# An antibody against the acidic face of a bacterial DUF4178 protein

The antibody Fv studied here covers a set of strands and loops on a bacterial DUF4178 domain-containing protein. This surface is rich in aspartate and glutamate, with aromatic side chains scattered among them. Every structure and every effect on binding described below is computed rather than measured.

Target sequence: MAFGFFKKKKKEENKTPHYDPNNIRITDIRAGFFLEYDAKTWEVTEEYEYDWGDNEFSYSFLLRSASEEIYLSLENEGELEIALTNKIRLIKLGEDLDDQIAENKRPPKTITYEGVKYYRDNESPGYYRNTATTKREESIEMITWDYYDDDEEKTISIEQFGEREFEAYIGHYVEEYEFSNILPSSEPPIAL

Starting design: VH: EVQLVQSGAEVKKPGSSVKVSCKASGGTFSKRILSWVRQAPGQGLEWMGGIIIKYGVTNYAQKFQGRVTITADESTSTAYMELSSLRSEDTAVYYCARVHKYRPVLTSWGQGTLVTVSS VL: NFMLTQPHSVSESPGKTVTISCTRSSGSITSGSVYWYQQRPGSAPTTVIYRNSRRASGVPDRFSGSIDSSSNSASLTISGLKTEDEADYYCQSFDDSRRSLVFGGGTKLTVL

A model of the two together, with the target as the first chain:
């Protein structure tokens, strides 16, 4: 399935869950949910909302298992994009990368990391927040640069929150079917 | 970097066929989704169809259904678009372009191939 | 199945701002993302805006995209016009029912 399969409409419901209890999708997850991936049970411990303007949003979630953490990113604008990433120190992506960004107002067009060449695809100003601690009107201004390899399977993201304040992520895209047993916070996984 | 290099310009007679090639480099050819887009002189862009190379699955614009065939040869990393029963209205520049894996946008374009149909 | 309608041409002076509209004929403009391409004479198109408002790599910040659901349209806005912006501009969306790309008719931008 190459293009948008399905578009989920925004729901505004009084005292109803945002999800169908008989069909919980990866797009329904919130902080406190559980899911299975890679033969492990993960708890969604933090939830971040990215606001790109014009009512465009994307989400990132911190998932924790017994000894691991990973970030899950969701974008659903016509086509569902799911990425699993880990934080990486900016210096690992380029020795003088912070200076390059400060001087040139953007990172270089390409980044090579562990033999893989990544190409800068976009430059996206926006706002972000932790949904548990921060109201939308208090979101923090930021800019994001996304990079992809030639096959659009591996990705690097660089986020800037201040002149010398960065977060960087590296990872890969996955499919929705790789996740299973998605449970709300009030229904812990049986196999725990 | 994904690069697409197309075959050279062609002059064709009405009623004949043309087969334009698009050689890809960078990344893995079988993972690509490619589209063909044409542009008549002084006119806009017109989507013709595309192929999901891994599965050989094609989709053609209704206007070209029955006249266009899009194929790929993995051994040479080359895609092809063949347009049959040519008319003078088929005079155009023909582009191949890569479709983004997750977004319906064309990200890398070939240089274009001029096909002139004249009697 | 739907069409995207653009003005045939627009013109403006260097340093000024121009807006190019892209109106969808049926169904909502918000049912899918809108993409914008720039095409200079003799060249293949290049993406300048993707997903309604996001600039492609290397595109100056004076280019911006927006959606107006009340007029069922998308817009490309170019501020601080330069002579190098003189080109044809196309909007594009996806027709999910036919699983096909739909281009607008194109707008020739002249910088006087």
């Amino acid at each position: 399935m190459a293009f948008g399969f399905f578009k989920k409409k925004k729901k505004e419901e009084n005292k109803t869950p945002h999800y169908d209890p008989n069909n919980i999708r990866i797009t329904d997850i919130r902080a406190g949910f559980f899911l299975e991936y890679d033969a492990k049970t993960w708890e969604v411990t933090e939830e971040y909302e990215y606001d790109w303007g014009d009512n465009e949003f994307s989400y990132s979630f911190l998932l924790r298992s017994a000894s691991e953490e990973i970030y899950l990113s969701l974008e659903n604008e016509g086509e569902l994009e799911i990425a699993l990433t880990n934080k990486i120190r900016l210096i690992k992506l380029g020795e003088d990368l912070d200076d390059q960004i400060a001087e040139n107002k953007r990172p270089p067009k390409t980044i090579t990391y562990e033999g893989v060449k990544y190409y800068r695809d976009n430059e996206s100003p926006g706002y972000y927040r932790n949904t548990a601690t921060t109201k939308r009107e208090e979101s923090i201004e930021m800019i994001t640069w996304d990079y992809y390899d030639d096959d659009e399977e591996k990705t690097i993201s660089i986020e800037q929150f201040g002149e010398r304040e960065f977060e960087a992520y590296i990872g890969h895209y996955v499919e929705e079917y790789e996740f299973s047993n998605i449970l709300p916070s009030s229904e812990p996984p049986i196999a725990l | 970097e994904v690069q697409l290099v197309q075959s050279g310009a062609e002059v064709k007679k009405p009623g004949s066929s043309v087969k334009v090639s698009c050689k890809a480099s960078g990344g893995t050819f079988s993972k690509r989704i490619l589209s063909w887009v044409r542009q008549a002189p002084g006119q806009g862009l017109e989507w013709m169809g595309g192929i999901i190379i891994k599965y050989g699955v094609t989709n053609y614009a209704q206007k070209f259904q029955g006249r266009v065939t899009i194929t790929a040869d993995e051994s040479t990393s080359t895609a092809y678009m063949e347009l049959s029963s040519l008319r003078s209205e088929d005079t155009a520049v023909y582009y191949c372009a890569r479709v983004h894996k997750y977004r319906p946008v064309l990200t890398s374009w070939g240089q274009g191939t001029l096909v002139t149909v004249s009697s | 199945n739907f069409m995207l309608t653009q003005p045939h041409s627009v013109s403006e002076s260097p340093g000024k701002t121009v807006t190019i509209s892209c109106t969808r004929s049926s169904g909502s403009i918000t049912s899918g993302s809108v993409y914008w391409y720039q095409q200079r004479p003799g060249s293949a198109p290049t993406t300048v805006i993707y997903r309604n408002s996001r600039r492609a790599s290397g595109v100056p910040d004076r280019f911006s995209g927006s959606i107006d659901s009340s007029s069922n349209s998308a817009s490309l806005t170019i501020s601080g016009l330069k002579t190098e912006d003189e080109a044809d501009y196309y909007c594009q969306s996806f027709d999910d029912s036919r699983r096909s790309l739909v281009f607008g008719g194109g707008t020739k931008l002249t910088v006087l």

Binder residues are marked HC (heavy chain) or LC (light chain), and unmarked residues belong to the target. Numbering is sequential along each chain. Each round is compared with the working design, the best one found up to that point.

## CDR-L2 and the heavy-chain loops

Round 1 makes the change LC S57W. The serine hydrogen-bonds to target Arg120 and pairs its backbone with that of Asp121. With tryptophan swapped in, the Fv is predicted to end up a much weaker binder, and the change is dropped. No reliable binding arrangement emerges, perhaps because an indole cannot fit where the backbones approach so closely.

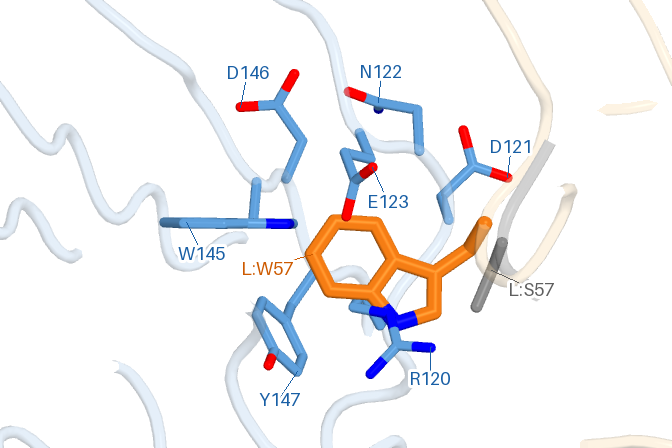
LC S57W, overlaid on the earlier pose near target Arg120 and Asp121, with the old side chain gray, the new one orange and target residues blue. Here and below, any dashes link polar atoms that lie close in one sampled model; only those that persist from model to model count as bonds in the text.

Round 2 combines HC K31H and HC V99F. The lysine forms salt bridges with Asp151 and Glu153, while the valine rests against Phe3. Introducing the pair sharply lowers predicted affinity, so neither stays. The Fv cannot be placed with confidence. A mostly neutral histidine may forfeit the bridges, or phenylalanine may crowd its neighbors.

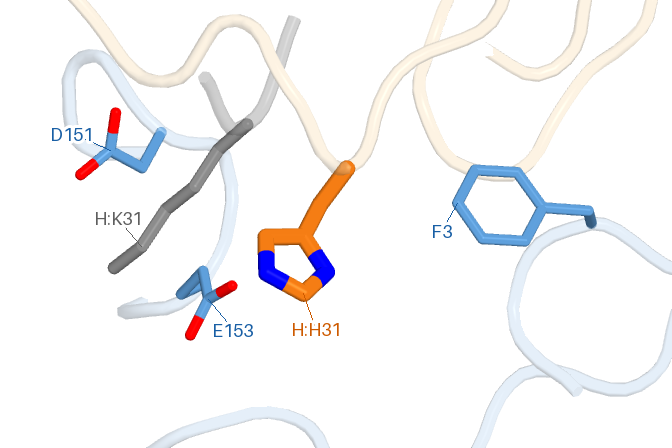
HC K31H beside target Phe3, Asp151 and Glu153.

Round 3 tests HC R98H with LC R54W. HC Arg98 bridges to Glu152 and hydrogen-bonds to the Asp150 backbone, while LC Arg54 lies against Trp52 and bridges to Glu75. Relative to the working design, modelled binding deteriorates, and both arginines remain. The Fv adopts a different pose, with the histidine making no lasting contact and the tryptophan meeting Pro125, Gly126 and Tyr127. Losing charged anchors plausibly permits the shift.

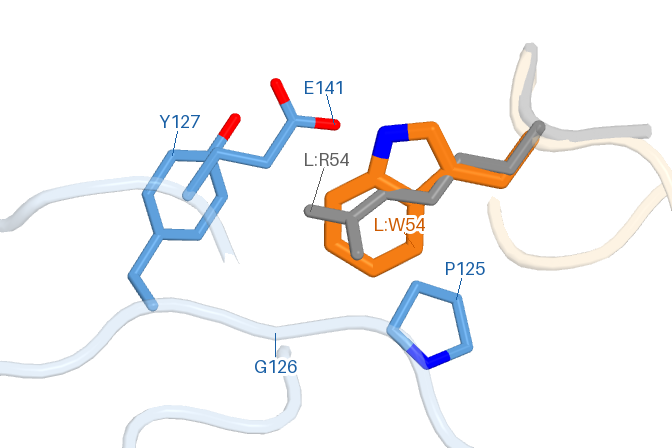
LC R54W near target Pro125, Gly126 and Tyr127, with the old binder overlaid on the new pose.

Round 4 tries LC Y50L, at a framework tyrosine that touches and hydrogen-bonds to Asn122. If leucine is introduced, the computed verdict is severe impairment, and tyrosine is retained. The complex is too uncertain to interpret, although leucine lacks the hydroxyl and reach that probably support this contact.

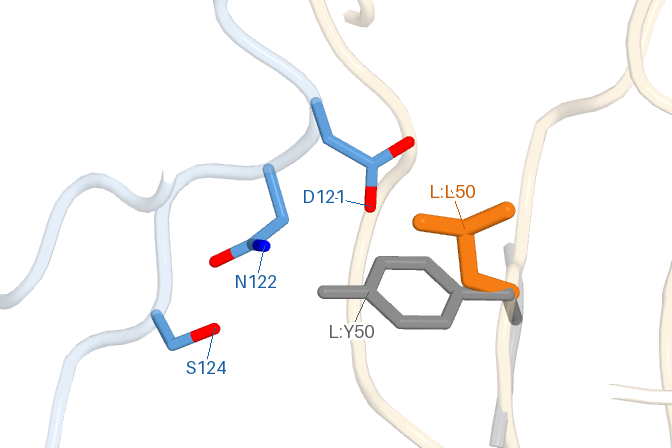
LC Y50L, overlaid on the earlier pose near target Asp121, Asn122 and Ser124.

## CDR-H3 and its surroundings

Round 5 pairs HC H100F with LC G32Y. The histidine sits against Glu152, and the glycine has no stable partner. Swapping in both aromatics gives a stronger predicted binder, which becomes the working design. HC Phe100 contacts Tyr148 as well as Glu152, and LC Tyr32 reaches Gly78, although HC Lys101 loses its bridge to Glu153. Added packing at either site could explain the gain.

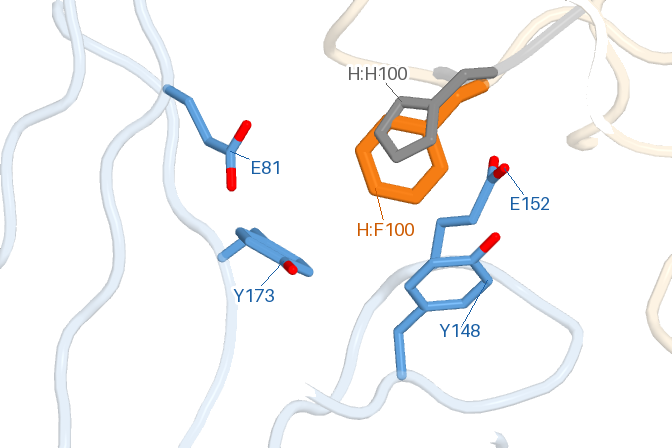
HC H100F among target Glu81, Tyr148, Glu152 and Tyr173.

Round 6 makes HC G26I, at a CDR-H1 glycine that only grazes Asp150. Introducing isoleucine greatly lowers expected affinity, so glycine stays. No dependable pose results, and so faint a contact does not explain the loss. The loop may need a backbone shape that glycine adopts most easily.

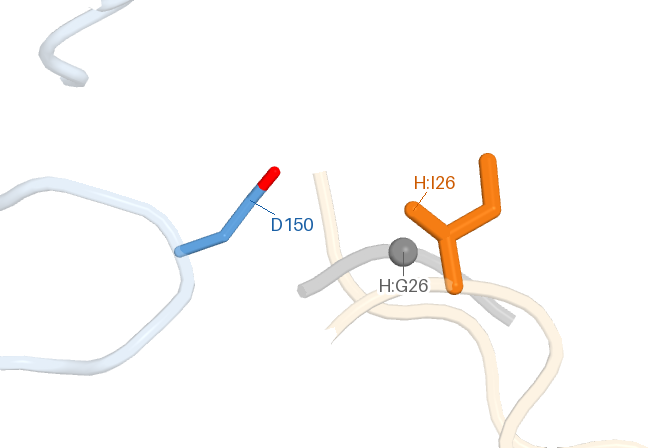
HC G26I next to target Asp150.

Round 7 tests LC R54K. The arginine now touches Trp52 and bridges to both Glu56 and Glu75. Against the working design, predicted binding declines, and the change is set aside. Lysine contacts Trp52 and Ser124 but forms neither bridge, suggesting that arginine's reach and broad guanidinium group matter beyond charge alone.

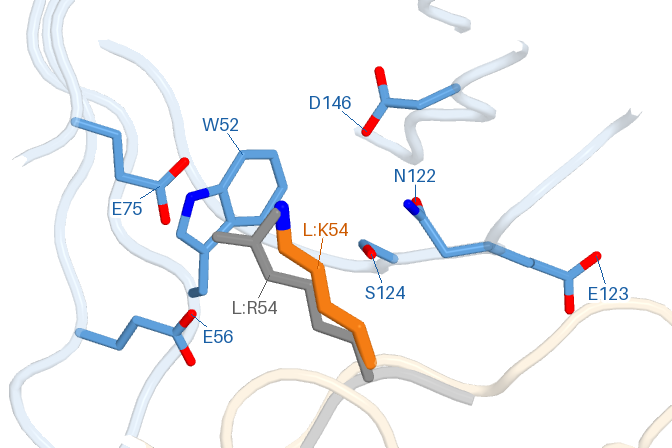
LC R54K with target Trp52, Glu56, Glu75 and Ser124.

Round 8 combines HC R103F and HC P104L. The arginine pairs with Glu81 and Asp121, whereas the proline merely brushes Glu79. If both changes are made, binding is expected to suffer badly, and neither is kept. The placement of the Fv becomes uncertain. Leaving the acids without their positive partner is a likely cost, though removing proline may also loosen the loop.

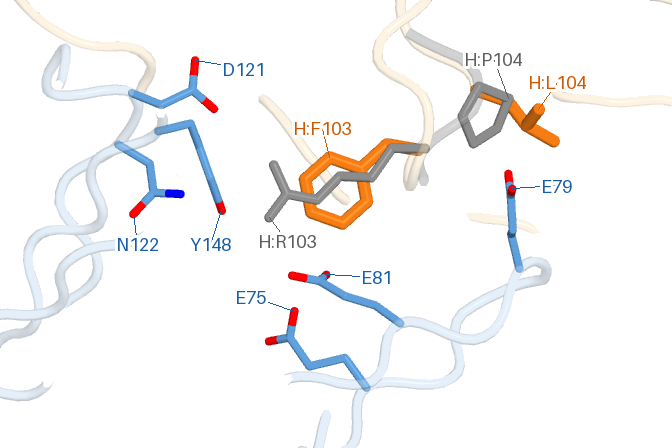
HC R103F and HC P104L near target Glu79, Glu81 and Asp121.

Round 9 tries HC K101Y, where lysine lies along Glu152 and hydrogen-bonds to it through the backbone. Swapping in tyrosine leaves a far weaker predicted binder, which is discarded. No convincing complex forms, possibly because this acidic loop favors a flexible, positive side chain over a ring.

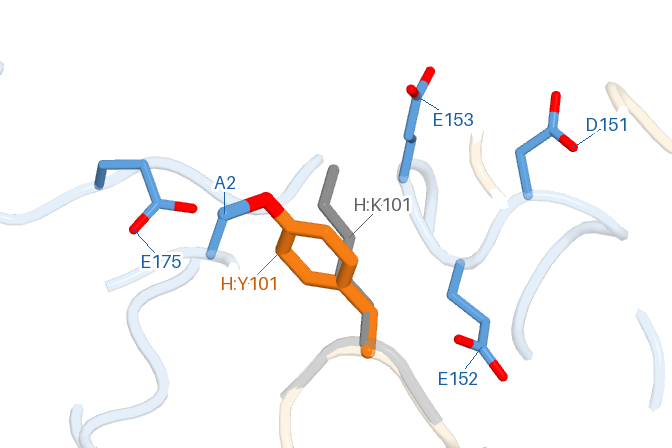
HC K101Y beside target Asp151, Glu152 and Glu153.

Round 10 joins HC K101H to LC R54Y, replacing the same lysine on Glu152 and the arginine that meets Trp52, Glu56 and Glu75. Introducing them cuts computed affinity steeply, and the working design stands. There is no trustworthy pose to inspect, but both changes remove positive charge near acids, and either could be responsible.

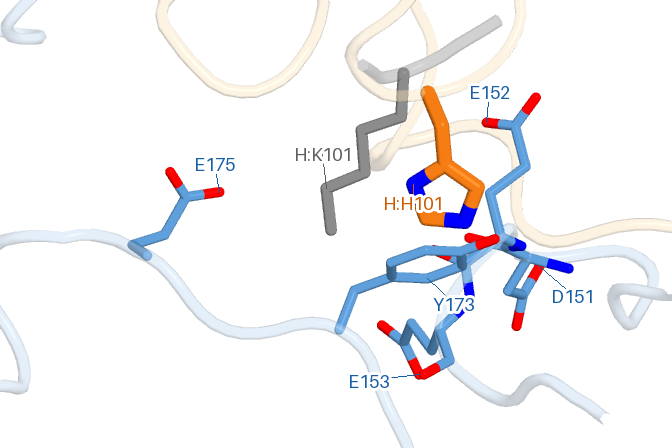
HC K101H, overlaid on the earlier pose near target Asp151, Glu152 and Glu153.

## The patch around Glu56, Glu77 and Glu81

Round 11 makes HC Y55K and LC Y32R. HC Tyr55 has no persistent target contact, and LC Tyr32 leans on Gly78. Compared with the working design, modelled binding deteriorates greatly, so both are rejected. The Fv finds no well-defined position. Lost aromatic packing may contribute, and extra positive charge appears insufficient in itself.

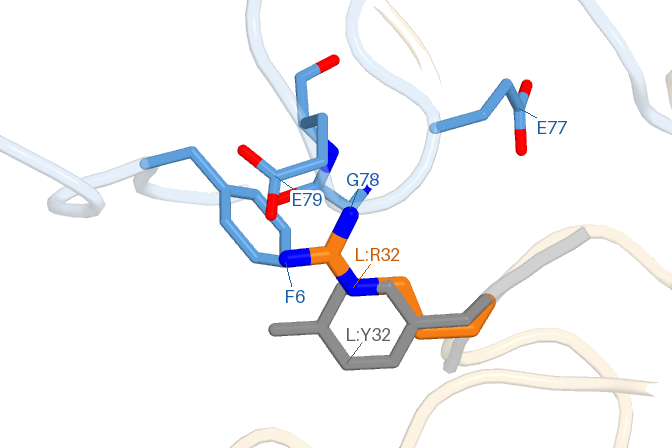
LC Y32R, overlaid on the earlier pose near target Glu77, Gly78 and Glu79.

Round 12 pairs HC Y55E, at the same unengaged tyrosine, with LC S33R, at a serine that scarcely reaches Glu77. If these are introduced, the predicted verdict is improvement, and both carry forward. LC Arg33 bridges to Glu56, Glu75 and Glu77, while HC Pro104, LC Tyr32 and LC Tyr35 gain contacts with Glu77. HC Glu55 has no consistent partner at this stage, so the arginine is the likelier contributor, although it is not tested alone.

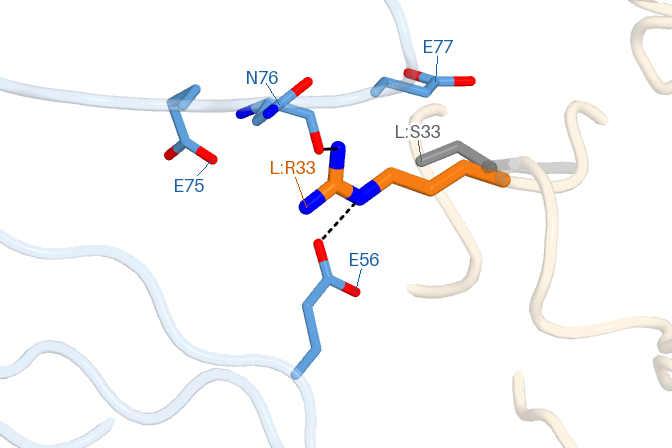
LC S33R among target Glu56, Glu75, Asn76 and Glu77.

Round 13 tests LC S53V, where serine makes only glancing contact with Trp52 and Glu56. With valine swapped in, the Fv ends up a stronger predicted binder, and the change is adopted. Valine nestles against Trp52, Asp54 and Glu56, probably filling space that serine leaves open. LC Tyr50 regains its hold on Asn122, and LC Arg54 exchanges its Glu56 bridge for a hydrogen bond to Ser124.

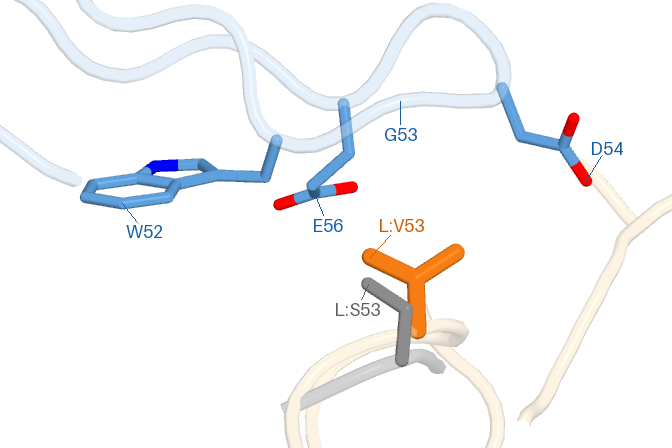
LC S53V beside target Trp52, Asp54 and Glu56.

Round 14 combines HC F100Y and HC R103K. The phenylalanine contacts Tyr148 and Glu152, while the arginine bridges to Glu81 and Asp121 and hydrogen-bonds to Tyr148. Introducing the pair lowers predicted affinity, and neither is retained. Tyrosine adds hydrogen bonds to Glu81 and Tyr173, but lysine pairs with Glu75 and Glu81, giving up Asp121 and Tyr148. Among other shifts, LC Arg33 cedes its Glu75 bridge to LC Arg54, and HC Lys101 loses a recovered bridge to Glu153. The losses may outweigh the gains, though neither change can be singled out.

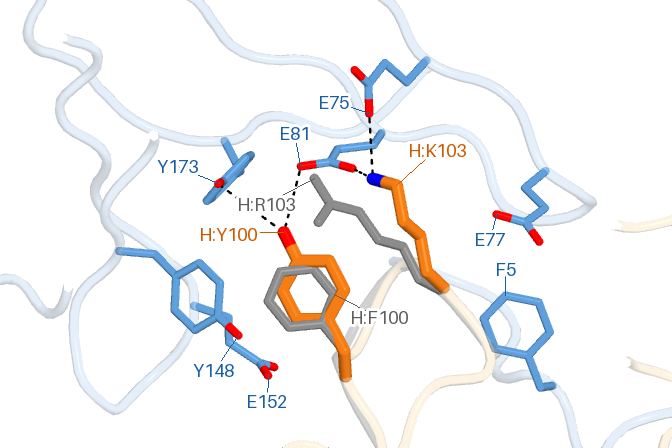
HC F100Y and HC R103K with target Glu75, Glu81, Tyr148 and Tyr173.

## The interface as a whole

The best design is that of round 13, carrying HC Y55E, HC H100F, LC G32Y, LC S33R and LC S53V. It is predicted to bind far better than the start, through a confidently modelled interface in which HC Glu55 also pairs with Lys7.

Final design: VH: EVQLVQSGAEVKKPGSSVKVSCKASGGTFSKRILSWVRQAPGQGLEWMGGIIIKEGVTNYAQKFQGRVTITADESTSTAYMELSSLRSEDTAVYYCARVFKYRPVLTSWGQGTLVTVSS VL: NFMLTQPHSVSESPGKTVTISCTRSSGSITSYRVYWYQQRPGSAPTTVIYRNVRRASGVPDRFSGSIDSSSNSASLTISGLKTEDEADYYCQSFDDSRRSLVFGGGTKLTVL

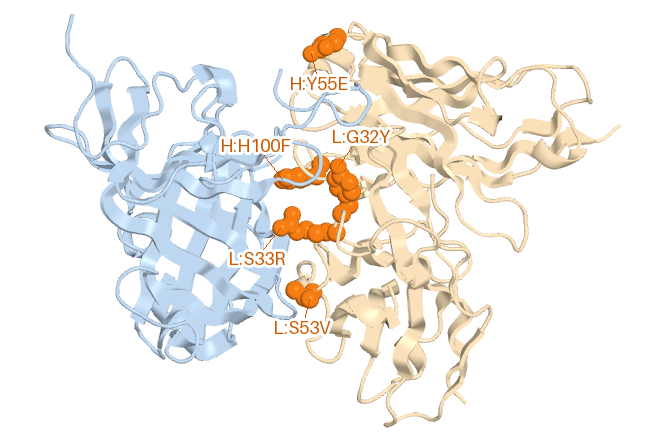
The final complex, with the target pale blue, the binder pale orange and side chains that differ from the start as orange spheres.

The predictions favor positive side chains placed precisely against the target's acids. HC Lys31, HC Arg98 and HC Lys101 serve the loop from Asp150 to Glu153, HC Arg103 spans Glu81 and Asp121, and LC Arg33 and LC Arg51 engage the cluster around Glu75. At LC position 54, which finally pairs with Asp146, arginine is preferred even to lysine.

Around these charges, the predictions favor close packing, with a small hydrophobic residue at LC 53 and aromatic rings at HC 100 and LC 32, the rings being supported as a pair. They also favor keeping LC Tyr50 on Asn122. They argue against bulk at HC Gly26 or LC Ser57, against replacing the charged anchors with rings, and against assuming that positive charge helps wherever it is added.